# Side-chain substitutions in a minibinder against a PPOX class oxidoreductase

The target was a PPOX class F420-dependent oxidoreductase from Actinomycetota.

Target sequence: MADKKMNVADAQYISFTSFRQDGSAASTPVWVVPFRSGYAFTSDDTSFKVKRIAKNPRARIAPSTFRGVVAEGAEVLEGTAELLRGDDFKAVEKLIKRKYWLGWYLAIVPSQFFARFKMESAPGSVAILVVPDRGE

Starting minibinder, 66 residues: SLLALILILFHLFIFKTIREEEEKFKEKYGGEANEEEIEEFDDHLKDVVQAAFSEFVPIVLFVLSQ

A model of the two together, with the target as the first chain:
């Protein structure tokens, strides 16, 4: 079970790690698509991960469960995150919808989660692109 | 009906996921979290719940293929 999706390129979810001002890591599971020379996902532009990346663009990604649990032996990529807006955001959003179409619609529809998620996900969303360091 | 069962299991799965994340947060802070720590947890929980919705896609497709 833990070995099914060991490469970021093949992962259903990744653990995205960003770093607080004190150097401590904050990790969270995200949907992911290949984009340009790296991997991208969408986020609310007011999220903590976006705030952290704005101050420190260091990032780490690894295949994970939907809860963010990374299996022993999974590929771990260190890299640099950048924020994408406008047309680049829309390009990533389209790829996310394509990969996760049923999950995406399920996340939008249930009204019982509305106050916690949809209002905080108001128009202002960004994409985060993680470009792995080249480790040749 | 089969759809009703899927919806019930989906809701139970999501609530179980939320409960478990809340327990982890409570253990980390012992109930003494400040406002920023609570906001950061809510932000993290949003990510986990969003990802969890994708866990039901293969289950729905498998059931519909029966």
């Amino acid at each position: 079970m833990a070995d099914k999706k060991m490469n970021v390129a093949d992962a259903q979810y990744i653990s995205f790690t960003s770093f607080r001002q004190d150097g401590s890591a904050a990790s969270t599971p995200v949907w992911v698509v290949p984009f340009r020379s790296g991997y991208a996902f969408t986020s609310d532009d007011t999220s903590f991960k976006v705030k952290r990346i704005a101050k420190n663009p260091r990032a780490r990604i690894a295949p994970s469960t939907f809860r963010g649990v990374v299996a022993e032996g999974a590929e771990v990529l260190e890299g640099t995150a950048e924020l994408l807006r406008g047309d680049d955001f829309k390009a990533v959003e389209k790829l996310i919808k394509r990969k996760y179409w049923l999950g995406w619609y399920l996340a939008i529809v249930p009204s019982q989660f509305f106050a916690r998620f949809k209002m905080e996900s108001a128009p202002g969303s960004v994409a985060i692109l993680v470009v792995p360091d080249r480790g040749e | 009906s089969l759809l009703a069962l899927i919806l019930i299991l989906f809701h139970l799965f999501i609530f179980k996921t939320i409960r478990e994340e809340e327990e982890k947060f409570k253990e980390k802070y012992g109930g003494e979290a400040n406002e920023e720590e609570i906001e950061e947890f809510d932000d993290h929980l949003k990510d986990v719940v969003q990802a969890a919705f994708s866990e039901f896609v293969p289950i729905v497709l498998f059931v519909l293929s029966q």

The site combined an aromatic and nonpolar surface, formed by target Y13, P29, W31 and F66, with a more polar region where target R20, K49 and R52 accompanied T28 and F48. The binder's second helix ran across both, while its first helix reached target F66, R67 and F113.

All structures were computed, and every outcome reflects a prediction about the interface rather than a measured affinity. Each variant was compared with the parent, meaning the best design up to that point. Substitutions are always in the binder, and target residues are identified as such.

## E36K/E55R

Near opposite ends of the second helix, E36 lay against target F48, while E55 contacted target Y13 and F66 and hydrogen bonded to the tyrosine. Reversing both charges gave a large predicted loss. The binder could no longer be placed reliably, so there were no new contacts to interpret. Disruption around target Y13 and added positive charge near a basic region were both plausible causes.

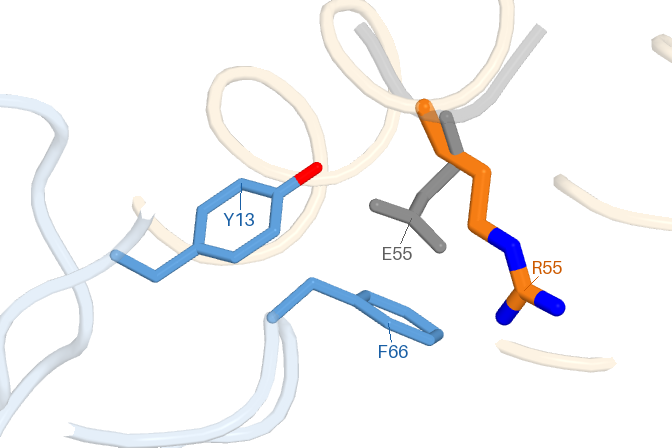
E55R beside target Y13 and F66, with the old side chain gray, the new one orange and target residues blue. Only one of the repeated predictions is pictured each time, with dashes for its possible hydrogen bonds; the discussion ignores those that don't recur across predictions.

## E20L/F53M

In the first helix, E20 formed a salt bridge with target R67; in the second, F53 rested on target L106 and A107. This variant was predicted to bind more tightly and became the parent. L20 still lay against target R67, perhaps using the arginine's hydrocarbon stem, while M53 had no consistent partner. Target R67 lost a hydrogen bond from binder T17 but also a repulsive neighbor in binder K16. These mixed changes did not clearly explain the gain.

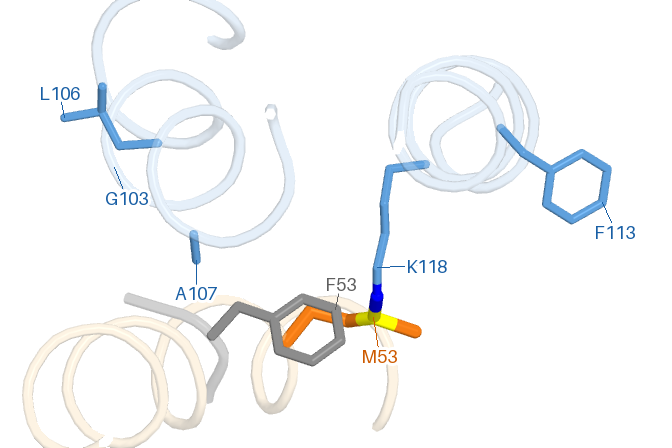
F53M with target L106, A107 and F113.

## Y29F/S54F

Y29, in the first helix, had no regular target contact, whereas S54, in the second, touched target Y13 and hydrogen bonded to target W31. The pair was expected to reduce affinity sharply. F29 stayed out of the interface, and F54 met target W31 and Y100. Phenylalanine cannot replace serine's hydrogen bond, and its bulk may have suited this position poorly.

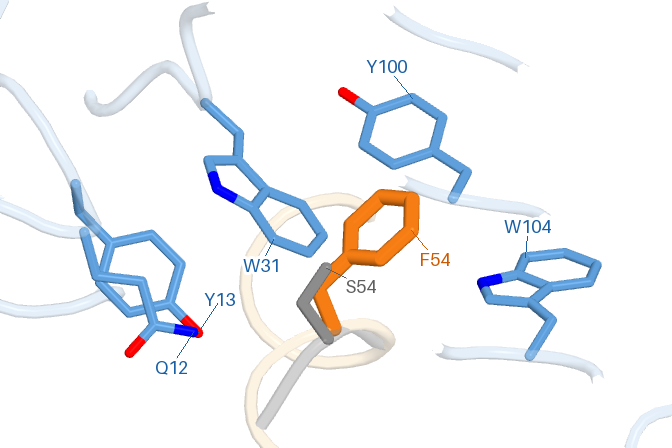
S54F among target Y13, W31 and Y100.

## M53R/S54D

M53 lacked a stable partner, and neighboring S54 engaged target Y13 and W31. Placing charges at both positions was predicted to be strongly deleterious. R53 formed a salt bridge with target E120, and D54 touched both rings without the serine's hydrogen bond. Meanwhile, binder T17 lost target F66, and binder L20 and E21 lost target R67. The new salt bridge may have come at the expense of the first helix's fit.

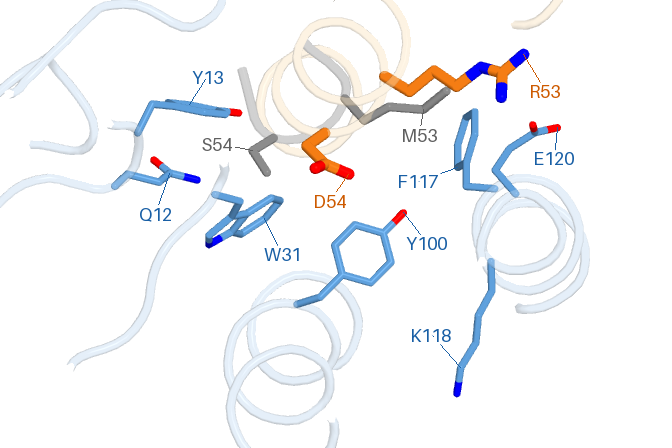
S54D and M53R with target Y13, W31 and E120.

## E40R/L61M

In the second helix, E40 formed salt bridges with target R20 and R52 and touched target F48, while L61 only grazed target L106. A large predicted loss followed. R40 retained target F48 but put a positive charge beside target R20, and M61 made no lasting contact. Exchanging attraction for repulsion probably outweighed the additions elsewhere, including a salt bridge from binder D42 to target R116.

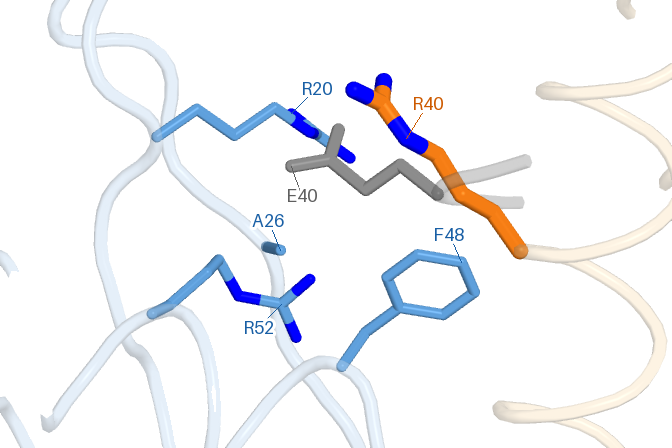
E40R near target R20, F48 and R52.

## Q50F/S54W

Q50 and S54, a helical turn apart, both contacted target W31, the serine through a hydrogen bond. With aromatic residues at both positions, the design was predicted to bind more weakly. F50 kept target W31, and W54 reached target Y13, W31, Y100 and G103, but the binder shifted. The movement suggested that the larger rings did not fit the original arrangement.

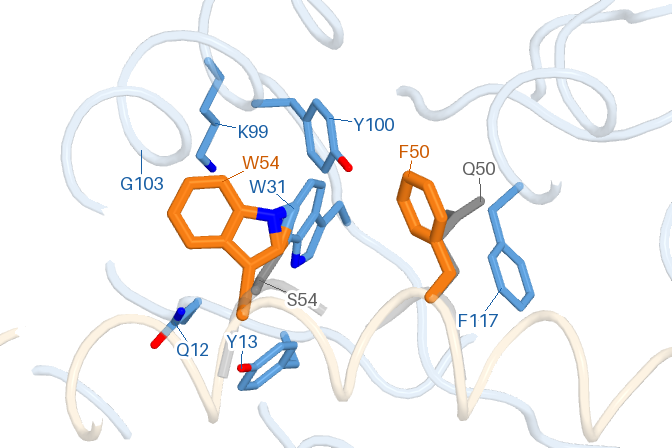
S54W and Q50F with target Y13, W31, Y100 and G103.

## V48W/E55F

V48, in the second helix, sat against target P29 and R67, and E55 supplied hydrogen bonds to target Y13. These substitutions were expected to reduce affinity greatly. No dependable model of the complex emerged. Tryptophan may have been too large for the valine's space, and phenylalanine lacked glutamate's hydrogen-bonding group, but the two effects could not be separated.

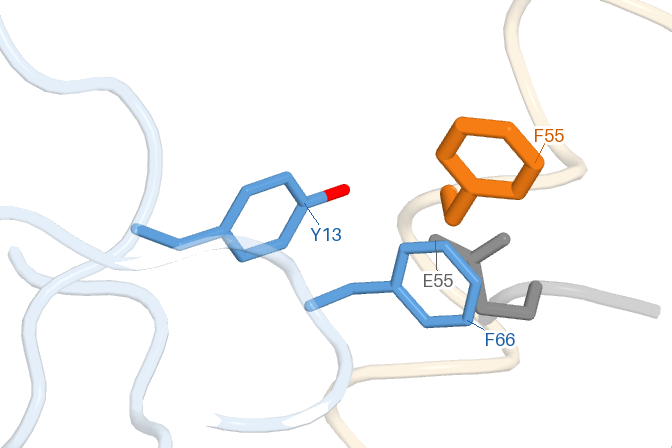
E55F alongside target Y13 and F66.

## E36Y/P58N

E36 touched target F48, while P58, late in the second helix, had no persistent target contact. The result was a predicted gain, and both substitutions were carried forward. Y36 lay against target F48, and N58 brushed target Q12 and Y13, although hydrogen bonds from binder A51 and S54 disappeared. Aromatic packing at position 36 could have helped, as could removing a proline from a helix.

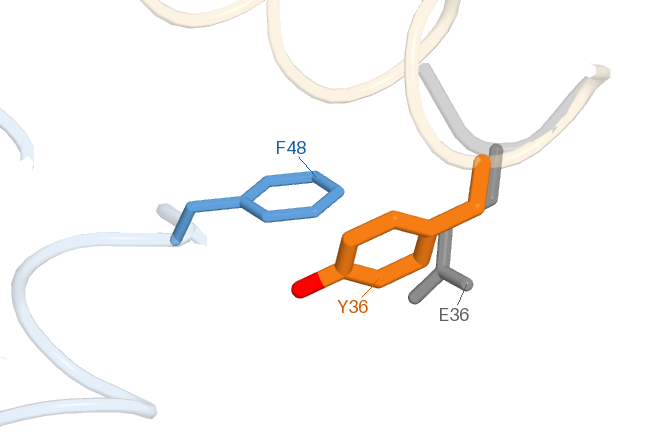
E36Y beside target F48, with the old binder superimposed on the new pose.

## E39Q/D47E

Along the second helix, E39 contacted target F48, and D47 combined a hydrogen bond to target T28 with a salt bridge to target K49. The variant was predicted to bind much more weakly. Q39 kept its contact and E47 kept the salt bridge, but neither E47 nor binder H44 now hydrogen bonded to target T28. One extra methylene may have disturbed a network that depended on length as well as charge.

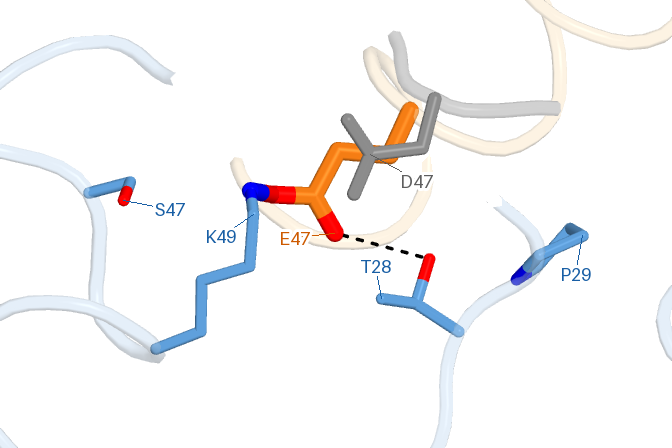
D47E with target T28, P29, S47 and K49.

## Y36M/K46V

Y36 rested on target F48, and K46, farther along the same helix, on target F117. Replacing them was predicted to be deleterious. Both new residues kept those partners, and binder N58 gained a hydrogen bond to target Q12, but binder Q50 and M53 lost contacts. Poorer packing without the tyrosine ring, or valine's low helix propensity, might have been responsible.

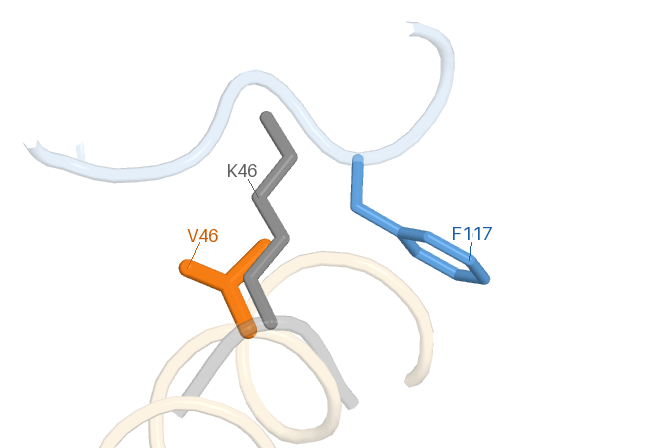
K46V next to target F117.

## A51M/S54D

In the second helix, A51 touched target Y13 and F66, while S54 now lay against target Y13 and W31 without a hydrogen bond. This combination was expected to enhance affinity and became the parent. M51 kept alanine's partners and added target P29, V30 and W31, apparently filling available nonpolar space. D54 hydrogen bonded to target Q12 and Y13. Because S54D had accompanied a large predicted loss with M53R in an earlier parent, its own contribution remained uncertain.

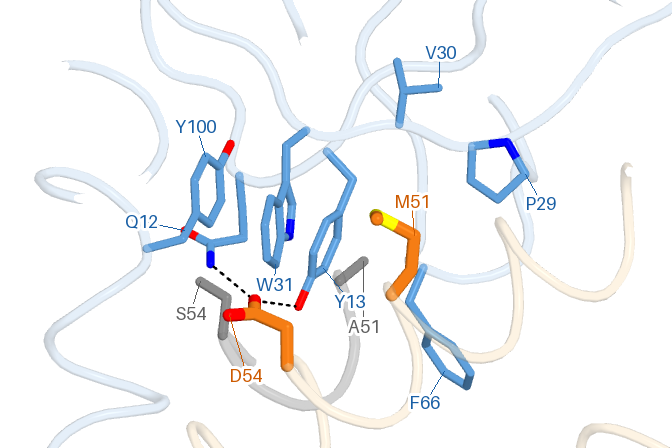
S54D and A51M among target Q12, Y13, P29, V30, W31 and F66.

## K16E/K24D

Of these first-helix lysines, K16 had no steady partner and K24 lay near the positive charge of target R67. Reversing their charges was predicted to be neutral, and the parent was retained. E16 remained unengaged, while D24 formed a salt bridge with target R67. Competition from water can make such pairs worth little, which may have applied here.

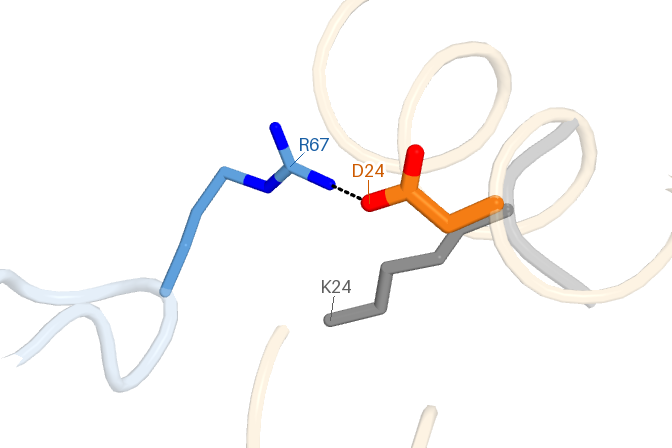
K24D near target R67.

## T17V/Q50I

T17, in the first helix, lightly touched target F66 and R67, and Q50 contacted target W31. Predicted affinity was essentially unchanged, so neither substitution was kept. V17 settled against target F66, and I50 against target W31 and F114. Moderate nonpolar side chains seemed tolerated, although their added contacts brought no evident advantage.

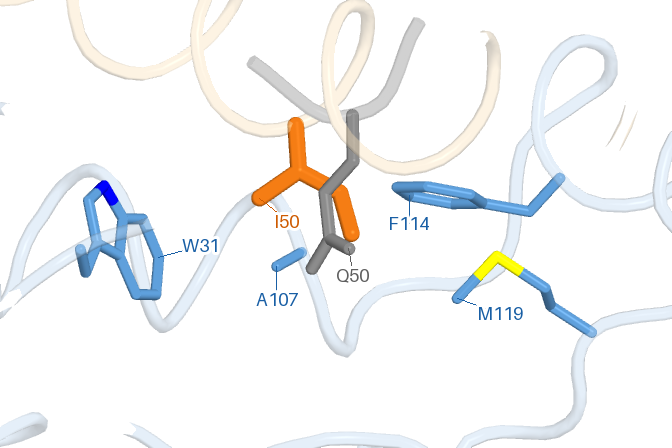
Q50I with target W31 and F114.

## L20F/V48M

L20 lay along target R67, and V48 against target P29. Enlarging both produced a large predicted loss. M48 touched target P29 and R67, but F20 found no stable partner. The binder moved, separating its F10 and H11 from target F113 and breaking the salt bridge between its E21 and target R67. Crowding near the arginine may have displaced the first helix.

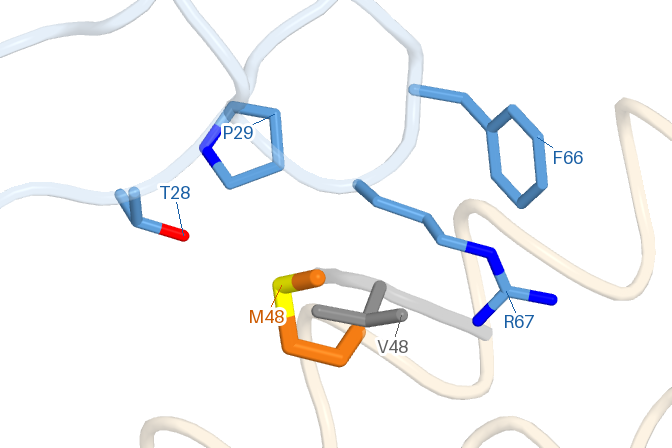
V48M with target T28, P29, F66 and R67.

## T17Y/N58D

Both original residues made only glancing contacts, T17 with target F66 and R67 and N58 with target Q12 and Y13. The pair was predicted to be strongly deleterious. Y17 engaged its two partners more fully and D58 hydrogen bonded to target Q12, while binder Q50 lost target W31. These contacts did not account for so large a loss, although repulsion between D58 and binder D54 or E55 was conceivable.

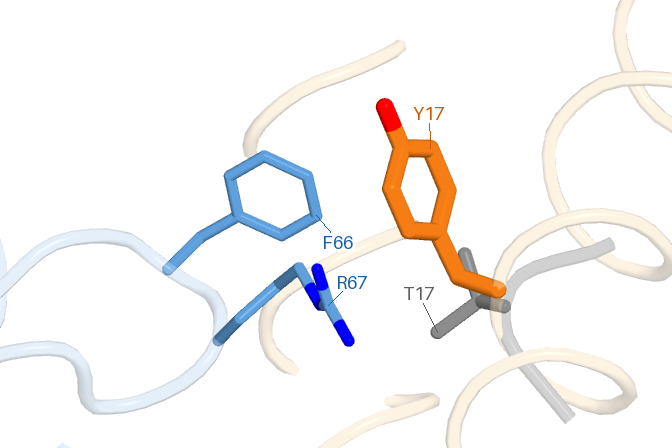
T17Y beside target F66 and R67.

## L20Y/D54G

L20 contacted target R67, and D54 hydrogen bonded to target Q12 and Y13. This variant was predicted to bind more weakly. Y20 still touched the arginine, but binder E21 lost its salt bridge to it, and G54 scarcely reached target Y13. The missing polar contacts and glycine's flexibility within a helix were both likely costs.

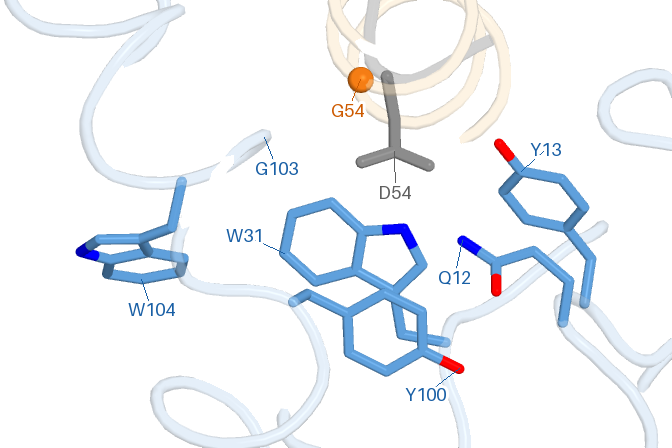
D54G with target Q12, Y13 and W31.

## L20Y/E21R

Adjacent in the first helix, L20 and E21 held target R67 through packing and a salt bridge, respectively. Substituting both was expected to reduce affinity substantially. Neither Y20 nor R21 maintained a target contact. The charge reversal probably removed an attraction to the arginine for which tyrosine could not compensate.

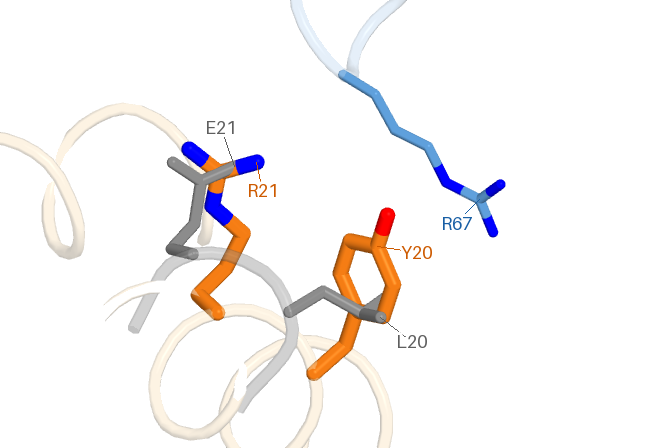
E21R and L20Y with target R67.

## L20V/M53Y

L20 rested against target R67, whereas M53 only skimmed target F113. The predicted loss was large. Y53 reached target V109, F114 and M119, but V20 lost the arginine, as did binder E21, and binder Q50 left target W31. Valine may have been too short, or the new ring may have altered how the helices sat.

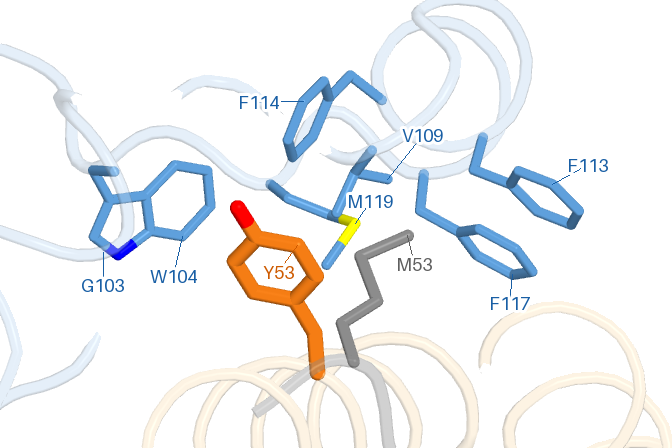
M53Y among target V109, F113, F114 and M119.

## The final design and the target's preferences

The best design carried E20L/E36Y/A51M/F53M/D54 in place of S54/P58N, accumulated as E20L/F53M, E36Y/P58N and A51M/S54D. It was predicted to bind far more tightly than the starting design, with a confidently modelled interface.

Final sequence: SLLALILILFHLFIFKTIRLEEEKFKEKYGGEANEYEIEEFDDHLKDVVQMAMDEFVNIVLFVLSQ

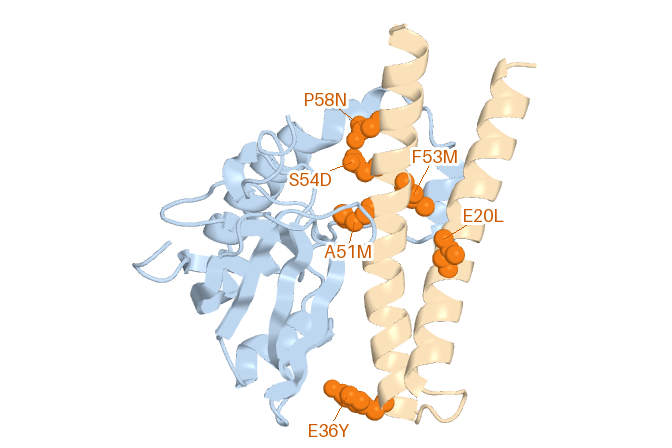
The final complex, with the target pale blue, the binder pale orange and side chains that differ from the start as orange spheres.

Because substitutions came in pairs, preferences at single positions remained inferences. The second helix carried most of the interface. At the aromatic surface around target Y13, W31 and F66, the predictions favored a flexible nonpolar residue at binder position 51, a compact one at 48, and hydrogen-bonding side chains such as D54 and E55. In the polar region, they favored an aromatic residue at 36 against target F48, an acid at 40 for target R20 and R52, and the short D47 with H44 at target T28. On the first helix, they favored leucine at 20 and an acid at 21, both meeting target R67.

The predictions disfavored variants with positive charge at binder positions 21, 40 or 55, larger residues at 48, aromatic residues or valine at 20, and aromatic residues or glycine at 54. At 53, they favored a lightly engaged methionine over arginine or tyrosine, whose new contacts came in variants that lost their hold on target R67.